# Swapping side chains on a nanobody against an Isoptericola acetyltransferase

How does a binder grip a surface that mixes arginines, acidic residues, small hydrophobic patches and exposed backbone? Charges need partners, and polar groups that give up water need hydrogen bonds in return. That is the problem posed by this site, made mostly of strands and loops, on a GCN5-related N-acetyltransferase from Isoptericola.

Target sequence: MTGFPDYDVVRDDANGRYEARVRGRGPDAGRVIGMLRFREADGVVVMPSTVTDPAFRGHGVAASLTRAALDDARAAGLRVRPDCWYVDEWIDAHPEYADLRASAGGA

The binder is a nanobody of 120 residues, numbered sequentially rather than by an antibody scheme.

Starting design: EVQLVESGGGLVQAGGSLRLSCAASGFTSSDYYMYWYRQAPGKEREWVAAINSGGDTYYADSVKGRFTISRDNSKNTVYLQMNSLKPEDTAVYYCNVQDWGGITEAASYWGQGTQVTVSS

Computed backbone of the complex, before any changes:
Amino acid sequence: MTGFPDYDVVRDDANGRYEARVRGRGPDAGRVIGMLRFREADGVVVMPSTVTDPAFRGHGVAASLTRAALDDARAAGLRVRPDCWYVDEWIDAHPEYADLRASAGGA
Amino acid sequence: EVQLVESGGGLVQAGGSLRLSCAASGFTSSDYYMYWYRQAPGKEREWVAAINSGGDTYYADSVKGRFTISRDNSKNTVYLQMNSLKPEDTAVYYCNVQDWGGITEAASYWGQGTQVTVSS
């Protein structure tokens, strides 16, 4: 019913970002519709921005990118500094990720 | 202002080759994707190939092994080499630039298209 396309979240280590890339066939296939940027420093993953294609908002693309990035940080044993407001609020809303915060005092 | 100009289209026999060009002017971003799309009469526009500012390339299944996207060292011209052309490749081919260098959202620019006609 909804026309929102299927997409994959792909990590690009060389450019320090995750991309949401539309798959399959259709007018938007092959298009990047969202990015979450990151950089690693001193055992911490800094996530400074999440950028979207405005035509594809409201369908969970930023959440998919955030979940993938946080899951990867956990698997790598890294803490996260969510400089992006979206990721920061997302961690607050999902307590199972709260332990990842790099600046969690006494926690 | 950003302008995209496609060229290189024409009439070719099945099995033949063409090379399309997309020249971008007024575009200065260092973080982008450039795409080729095509649209045949009465059909939805469909993606053909992509190349990003880092040189990574991607292809639709229908053109893999036959089409090659590449970028000039001038950084503002993208090519589509089309080999083993089929009548089903007949379409208007469009260049699209997607600028990811913005703060919160991408910006997108389209060319006017170039006609490719493949006769049987």
């Amino acid at each position: 019913m909804t026309g929102f396309p299927d997409y994959d979240v792909v990590r690009d280590d060389a450019n320090g970002r995750y991309e949401a890339r539309v798959r399959g066939r259709g007018p938007d296939a092959g298009r990047v519709i969202g990015m979450l940027r990151f950089r690693e420093a001193d055992g911490v993953v800094v996530m400074p921005s999440t950028v979207t294609d405005p035509a594809f908002r409201g369908h969970g693309v930023a959440a998919s990118l955030t979940r993938a990035a946080l899951d990867d940080a956990r698997a790598a044993g890294l803490r996260v500094r969510p400089d992006c407001w979206y990721v920061d609020e997302w961690i607050d809303a999902h307590p199972e990720y709260a332990d990842l915060r790099a600046s969690a005092g006494g926690a | 202002e950003v302008q995209l100009v496609e060229s290189g289209g024409g009439l070719v026999q099945a099995g033949g080759s063409l090379r399309l060009s997309c020249a971008a002017s007024g575009f200065t971003s260092s973080d982008y994707y450039m795409y080729w799309y095509r649209q045949a009469p009465g059909k939805e526009r469909e993606w053909v190939a992509a190349i990003n500012s880092g040189g990574d390339t991607y292809y639709a299944d229908s053109v893999k092994g036959r089409f090659t996207i590449s970028r000039d060292n001038s950084k503002n011209t993208v090519y589509l080499q089309m080999n083993s052309l089929k009548p089903e490749d007949t379409a208007v081919y469009y260049c699209n630039v997607q600028d990811w260098g913005g703060i919160t959202e991408a910006a997108s620019y389209w060319g006017q298209g170039t006609q490719v006609t493949v006769s049987s």

Every structure and binding effect here is a computed estimate, and none has been measured. Each round swaps binder residues in the template, meaning the best design so far, and compares the variant with it. CDR1, CDR2 and CDR3 are the nanobody's binding loops.

## Round 1: Tyr35Phe

The binder's Tyr35, in CDR1, packs against the target's Arg31 and hydrogen-bonds to the backbone of its Val32. True or false: with Tyr35Phe, the binder is predicted to bind less well than the template.

Result: True, far less well. The variant cannot be placed reliably on the target. Phenylalanine keeps the ring but lacks the hydroxyl, which suggests that the backbone hydrogen bond matters.

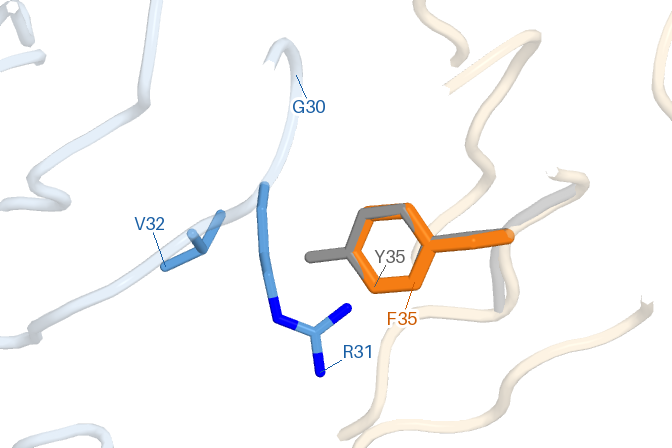
Tyr35Phe overlaid on the template's pose near Gly30, Arg31 and Val32, with the old side chain gray, the new one orange and target residues blue. Each close-up shows one of several predicted models, with close polar atoms joined by dashes; the description keeps to bonds found in a majority of the models.

## Round 2: Asp31Ala

The binder's Asp31, in CDR1, forms salt bridges with the target's Arg17 and Arg37. Does Asp31Ala sacrifice binding strength?

Result: Yes, predicted strength falls. Alanine only grazes the arginines, probably leaving their charge uncompensated. CDR3 also loses its contacts with the target's Thr52 and its salt bridge to Arg57.

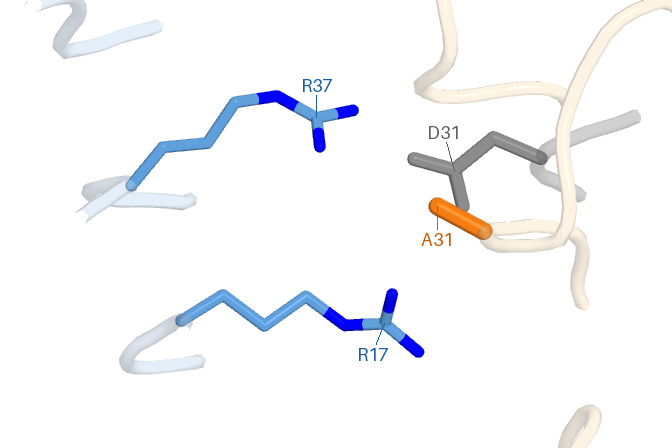
Asp31Ala beside the target's Arg17 and Arg37.

## Round 3: Gln98Arg

The binder's Gln98, in CDR3, hydrogen-bonds to the backbone of the target's Val32. With Gln98Arg, does the binder become less sticky?

Result: Yes, it is predicted to be much less sticky, and no dependable binding arrangement emerges. Arginine is longer and positively charged, so it may be unable to reproduce the amide's fit against the backbone.

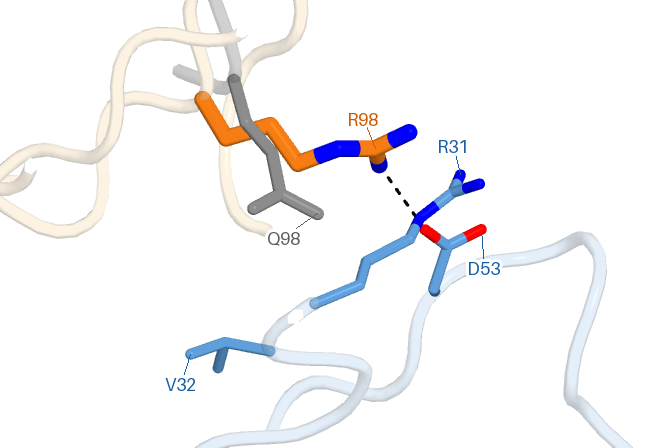
Gln98Arg near the target's Arg31, Val32 and Asp53.

## Round 4: Tyr58Arg

The binder's Tyr58, in CDR2, packs against and hydrogen-bonds to the target's Arg21. Suppose Tyr58Arg is introduced: what happens to binding?

Result: Predicted binding increases, and this variant becomes the template. Arg58 still packs against Arg21 and now hydrogen-bonds to the backbone of the target's Gly30. Arginines can stack despite their like charges, and the new bond may outweigh the repulsion. The gain comes even though the binder's Tyr33 loses its bond to Arg21, and Trp100 and Ala106 let go of the target's Thr52.

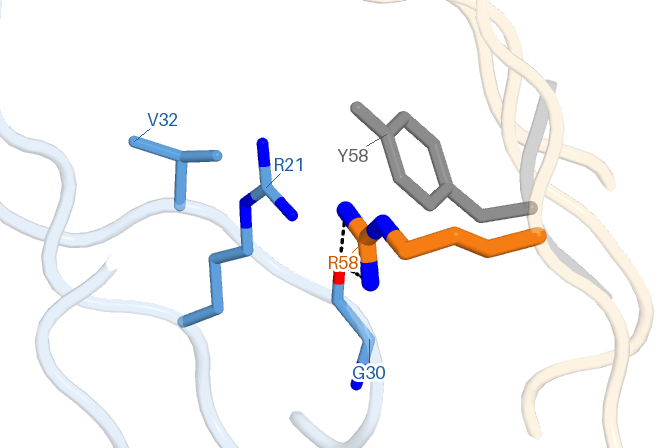
Tyr58Arg with the target's Arg21, Gly30 and Val32.

## Round 5: Asp31Ser

The template's Asp31 still pairs with the target's Arg17 and Arg37. What consequence does Asp31Ser have for binding?

Result: Binding is expected to be much weaker, and the model finds no convincing placement. A neutral hydroxyl apparently cannot stand in for a carboxylate beside these arginines.

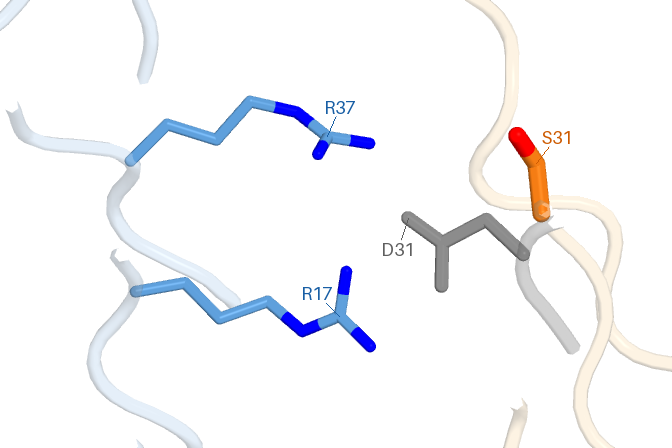
Asp31Ser beside the target's Arg17 and Arg37.

## Round 6: Gln98His

The binder's Gln98 reaches the backbone of the target's Val32 with its amide. Does Gln98His make the binder stickier?

Result: No, far less sticky by prediction, with the docking left uncertain. Histidine can form hydrogen bonds, but its ring holds them in different directions. Together with the arginine variant, this points to a need for glutamine's particular reach and geometry.

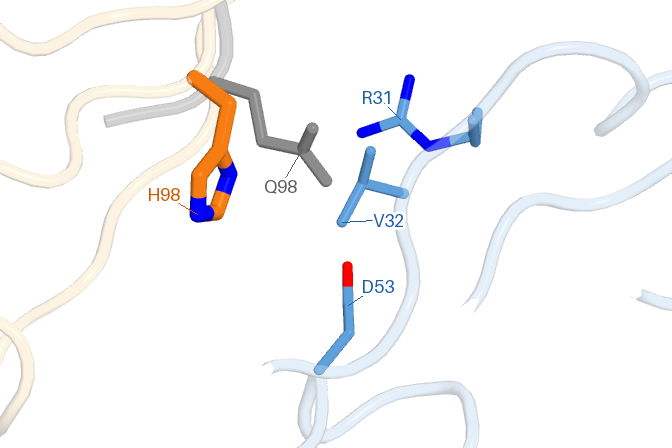
Gln98His overlaid on the template's pose near the target's Arg31, Val32 and Asp53.

## Round 7: Tyr35Gln

The binder's Tyr35 lies against the target's Arg31 while bonding to the Val32 backbone. True or false: with Tyr35Gln, modelled binding falls below the template's.

Result: True, by a wide margin, and no trustworthy complex is found. Glutamine is polar, but it is shorter and has no ring, so it probably reproduces neither the reach nor the packing.

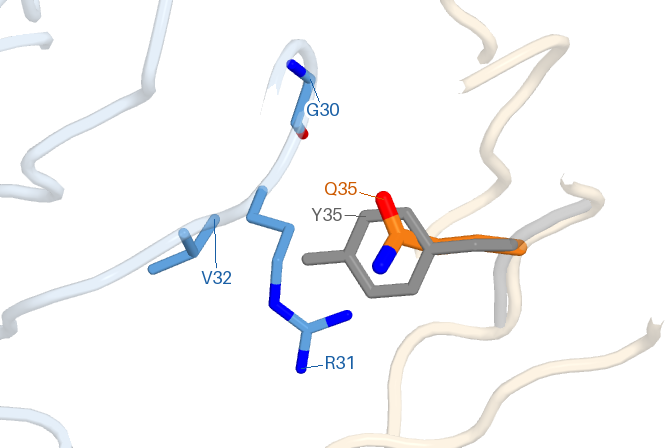
Tyr35Gln overlaid on the template's pose near the target's Gly30, Arg31 and Val32.

## Round 8: Asp31Thr

The binder's Asp31 offers a negative charge to the target's Arg17 and Arg37. Does Asp31Thr sacrifice binding strength?

Result: Yes, computed strength drops sharply. Threonine makes only glancing contact with the arginines. Alanine, serine and threonine all lack the charge, making it the likeliest common cause, although the contacts do not explain why alanine costs less.

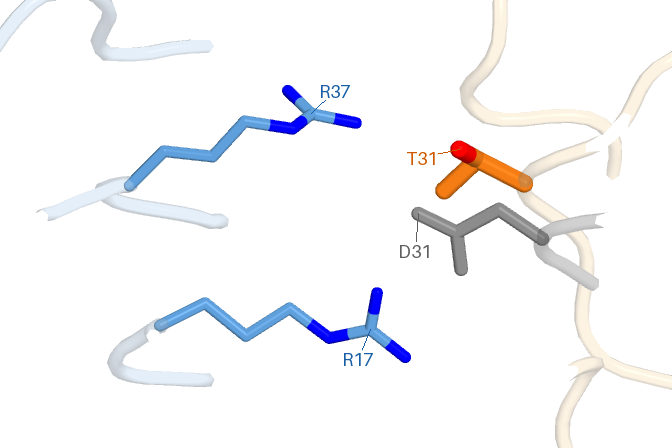
Asp31Thr beside the target's Arg17 and Arg37.

## Round 9: Tyr35His

The binder's Tyr35 presents its ring to the target's Arg31 and its hydroxyl to the Val32 backbone. With Tyr35His, does the binder become less sticky?

Result: Yes, the prediction is much less sticky, with no clear binding mode. Histidine is both aromatic and polar, but its nitrogens probably fall short of where the hydroxyl sits.

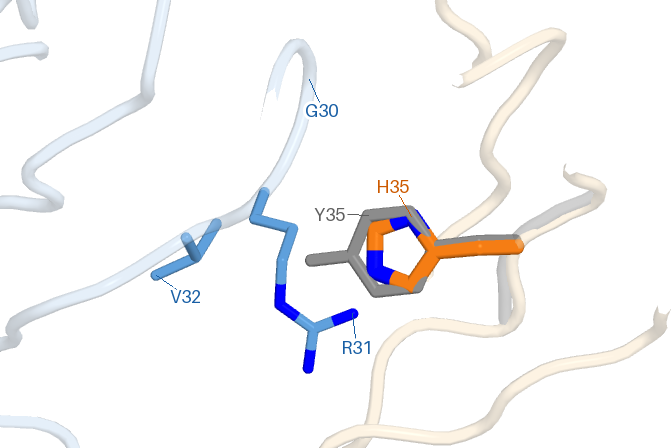
Tyr35His overlaid on the template's pose near the target's Gly30, Arg31 and Val32.

## Round 10: Ser108Tyr

The binder's Ser108, in CDR3, hydrogen-bonds to the target's Arg31. If Ser108Tyr goes in, what happens to binding?

Result: Predicted binding decreases steeply, and the binder's position becomes uncertain. Tyrosine carries its hydroxyl much farther out, and its ring may crowd the space around Arg31.

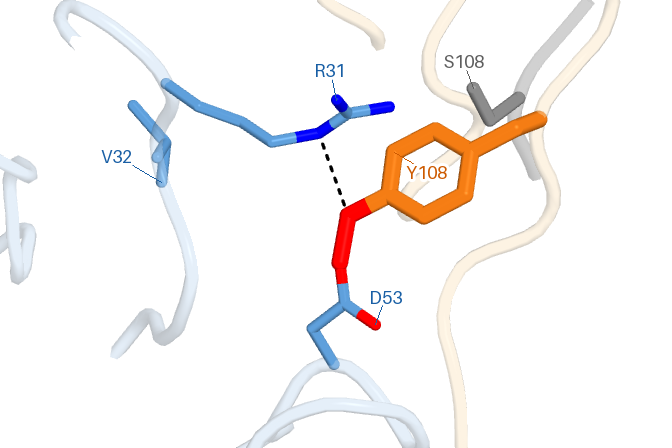
Ser108Tyr near the target's Arg31, Val32 and Asp53.

## Round 11: Tyr35Trp and Asn52Leu

The binder's Tyr35 contacts the target's Arg31 and Val32 backbone, while Asn52, in CDR2, just brushes the target's Asp12. What consequence do Tyr35Trp and Asn52Leu have together?

Result: Modelled binding becomes much weaker. Trp35 packs against Gly30 and Arg31 without the Val32 bond, and Leu52 has no consistent partner. New contacts from the binder's Trp47, Gln98 and Trp100 do not make up the difference. The missing bond fits the earlier Tyr35 results, but the swaps cannot be judged separately.

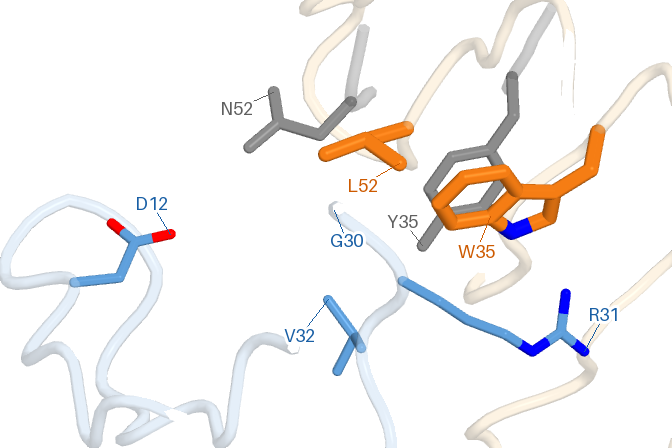
Tyr35Trp and Asn52Leu with the target's Asp12, Gly30, Arg31 and Val32.

## Round 12: Thr104Leu and Glu105Val

In the current template, the CDR3 residues Thr104 and Glu105 only skim the target's Val51. Do Thr104Leu and Glu105Val make the binder stickier?

Result: No, it is expected to be far less sticky. Leu104 finds no lasting contact, and Val105 merely grazes the target's Val51 and Arg57. The binder's Ser53 gains a hydrogen bond to the target's Arg17, and its Asp56 trades an unfavorable approach to Asp12 for a salt bridge with Arg21. These contacts do not explain the loss. Removing an acid near Arg57 may contribute, but neither swap is tested alone.

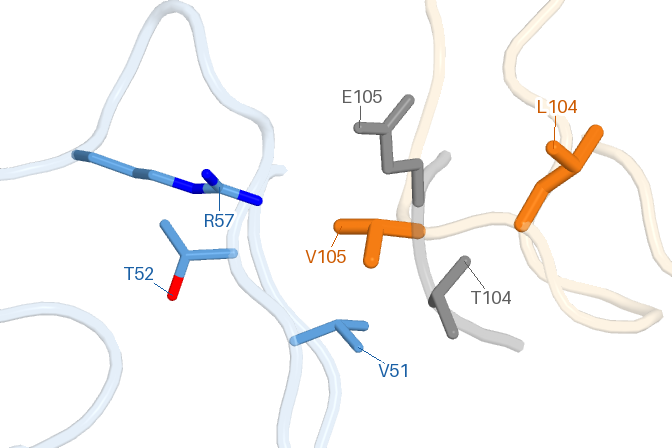
Thr104Leu and Glu105Val near the target's Val51, Thr52 and Arg57.

## Round 13: Tyr35Val

The binder's Tyr35 spans the target's Arg31 side chain and Val32 backbone. True or false: with Tyr35Val, predicted binding no longer matches the template's.

Result: True, it is far poorer, and the complex cannot be modelled with confidence. Valine offers neither ring nor hydroxyl. Every replacement tried here lacks a hydroxyl at tyrosine's reach, which seems the common thread.

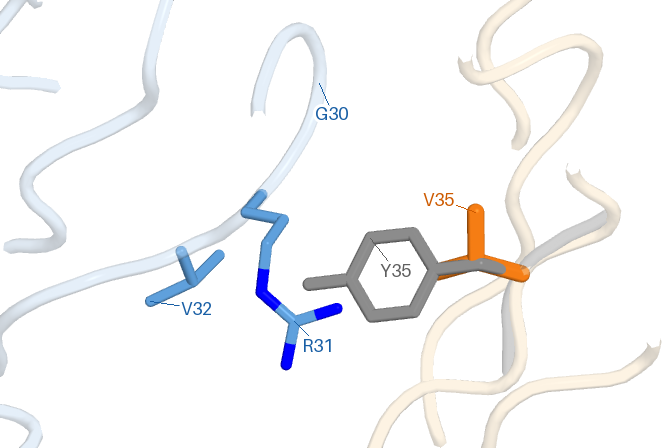
Tyr35Val overlaid on the template's pose near the target's Gly30, Arg31 and Val32.

## Round 14: Trp100Phe

The binder's Trp100, in CDR3, packs against the target's Val32, Gly34, Met35 and Val51, and its backbone hydrogen-bonds to Arg37. Does Trp100Phe sacrifice binding strength?

Result: No, predicted strength improves, and the variant becomes the template. Phe100 gives up Gly34 but keeps the other contacts. The binder's Thr104 and Ala106 now form backbone-to-backbone hydrogen bonds with the target's Thr52. The smaller ring may fill the hydrophobic patch while letting CDR3 settle against that strand.

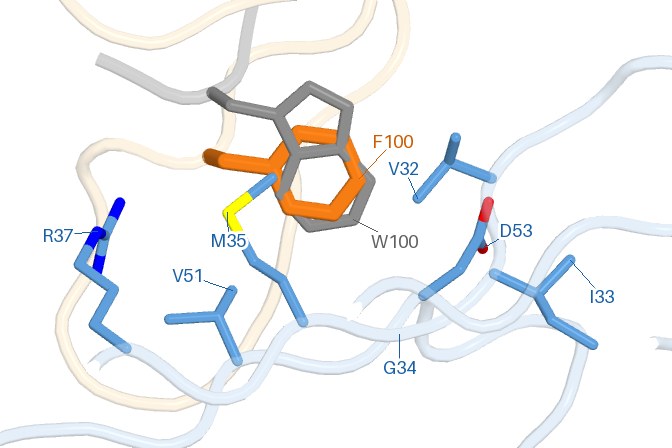
Trp100Phe among target residues including Val32, Met35, Arg37 and Val51.

## Round 15: Asn96Leu and Ala106Ser

In CDR3, Asn96 hydrogen-bonds to the target's Arg31, and Ala106 pairs its backbone with that of the target's Thr52. With Asn96Leu and Ala106Ser, does the binder become less sticky?

Result: No, it is predicted to be stickier, and both swaps enter the template. Leu96 packs against Arg31, plausibly using arginine's nonpolar stem, and Ser106 retains the backbone bond. The binder's Tyr37 gains a hydrogen bond to the backbone of the target's Ala29, while Gln98 loses one to the target's Asp53. The credit belongs to the pair, since neither is tried alone.

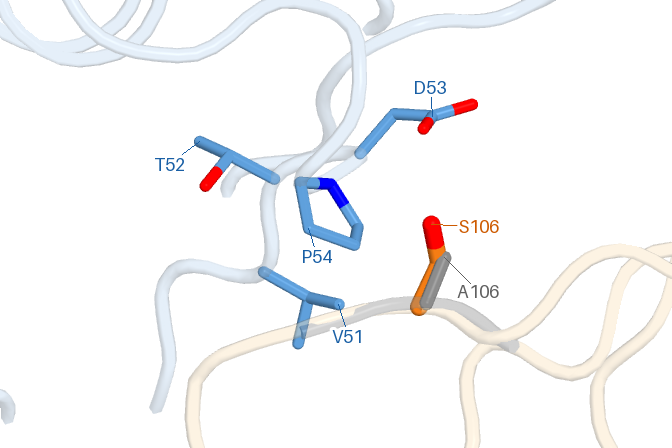
Ala106Ser beside the target's Val51, Thr52, Asp53 and Pro54.

## Round 16: Gly54Leu

The binder's Gly54, in CDR2, is only in fleeting contact with the target's Asn15. On introducing Gly54Leu, what happens to binding?

Result: Predicted binding stays about level, so the template is kept. Leucine packs against Asn15, but a nonpolar contact with a polar residue at the site's edge probably earns little.

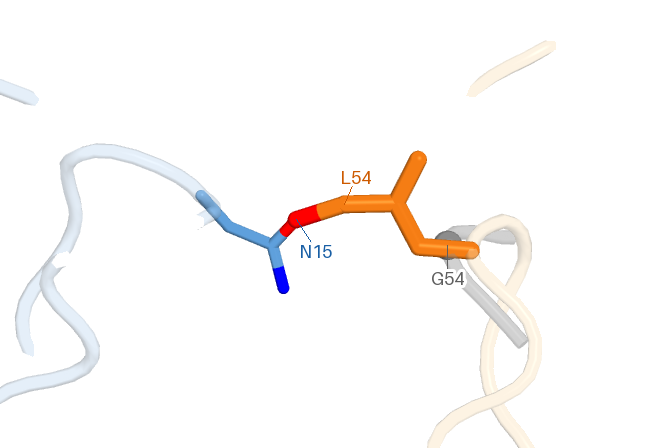
Gly54Leu beside the target's Asn15.

## The final design

The best design carries Tyr58Arg, Asn96Leu, Trp100Phe and Ala106Ser. It is predicted to bind far better than the starting design, and its interface is modelled with confidence.

Final sequence: EVQLVESGGGLVQAGGSLRLSCAASGFTSSDYYMYWYRQAPGKEREWVAAINSGGDTRYADSVKGRFTISRDNSKNTVYLQMNSLKPEDTAVYYCLVQDFGGITESASYWGQGTQVTVSS

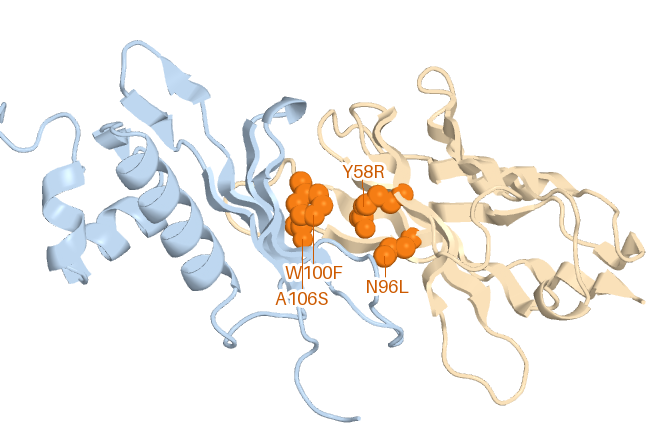
The whole final complex, with the target pale blue, the binder pale orange and side chains that differ from the start as orange spheres.

## What this target wants from a binder

The predictions favor precise polar contacts around the target's Arg31 and Val32: tyrosine at binder position 35, glutamine at 98 and a small hydroxyl-bearing residue at 108. At binder position 31 they favor aspartate, facing the target's Arg17 and Arg37.

They also favor phenylalanine over tryptophan at binder position 100, against the target's Val32, Met35 and Val51, and arginine at 58, reaching the target's Gly30 backbone. Leucine at 96 and serine at 106 are supported as a pair. In the final model, CDR3 pairs its backbone with the target's Thr52, and its Glu105 forms a salt bridge with the target's Arg57.

The predictions argue against neutralizing binder position 31, replacing Tyr35 or Gln98 even with plausible mimics, adding bulk at 108, or making 104 and 105 hydrophobic together. Extra packing at 54 brings no expected gain.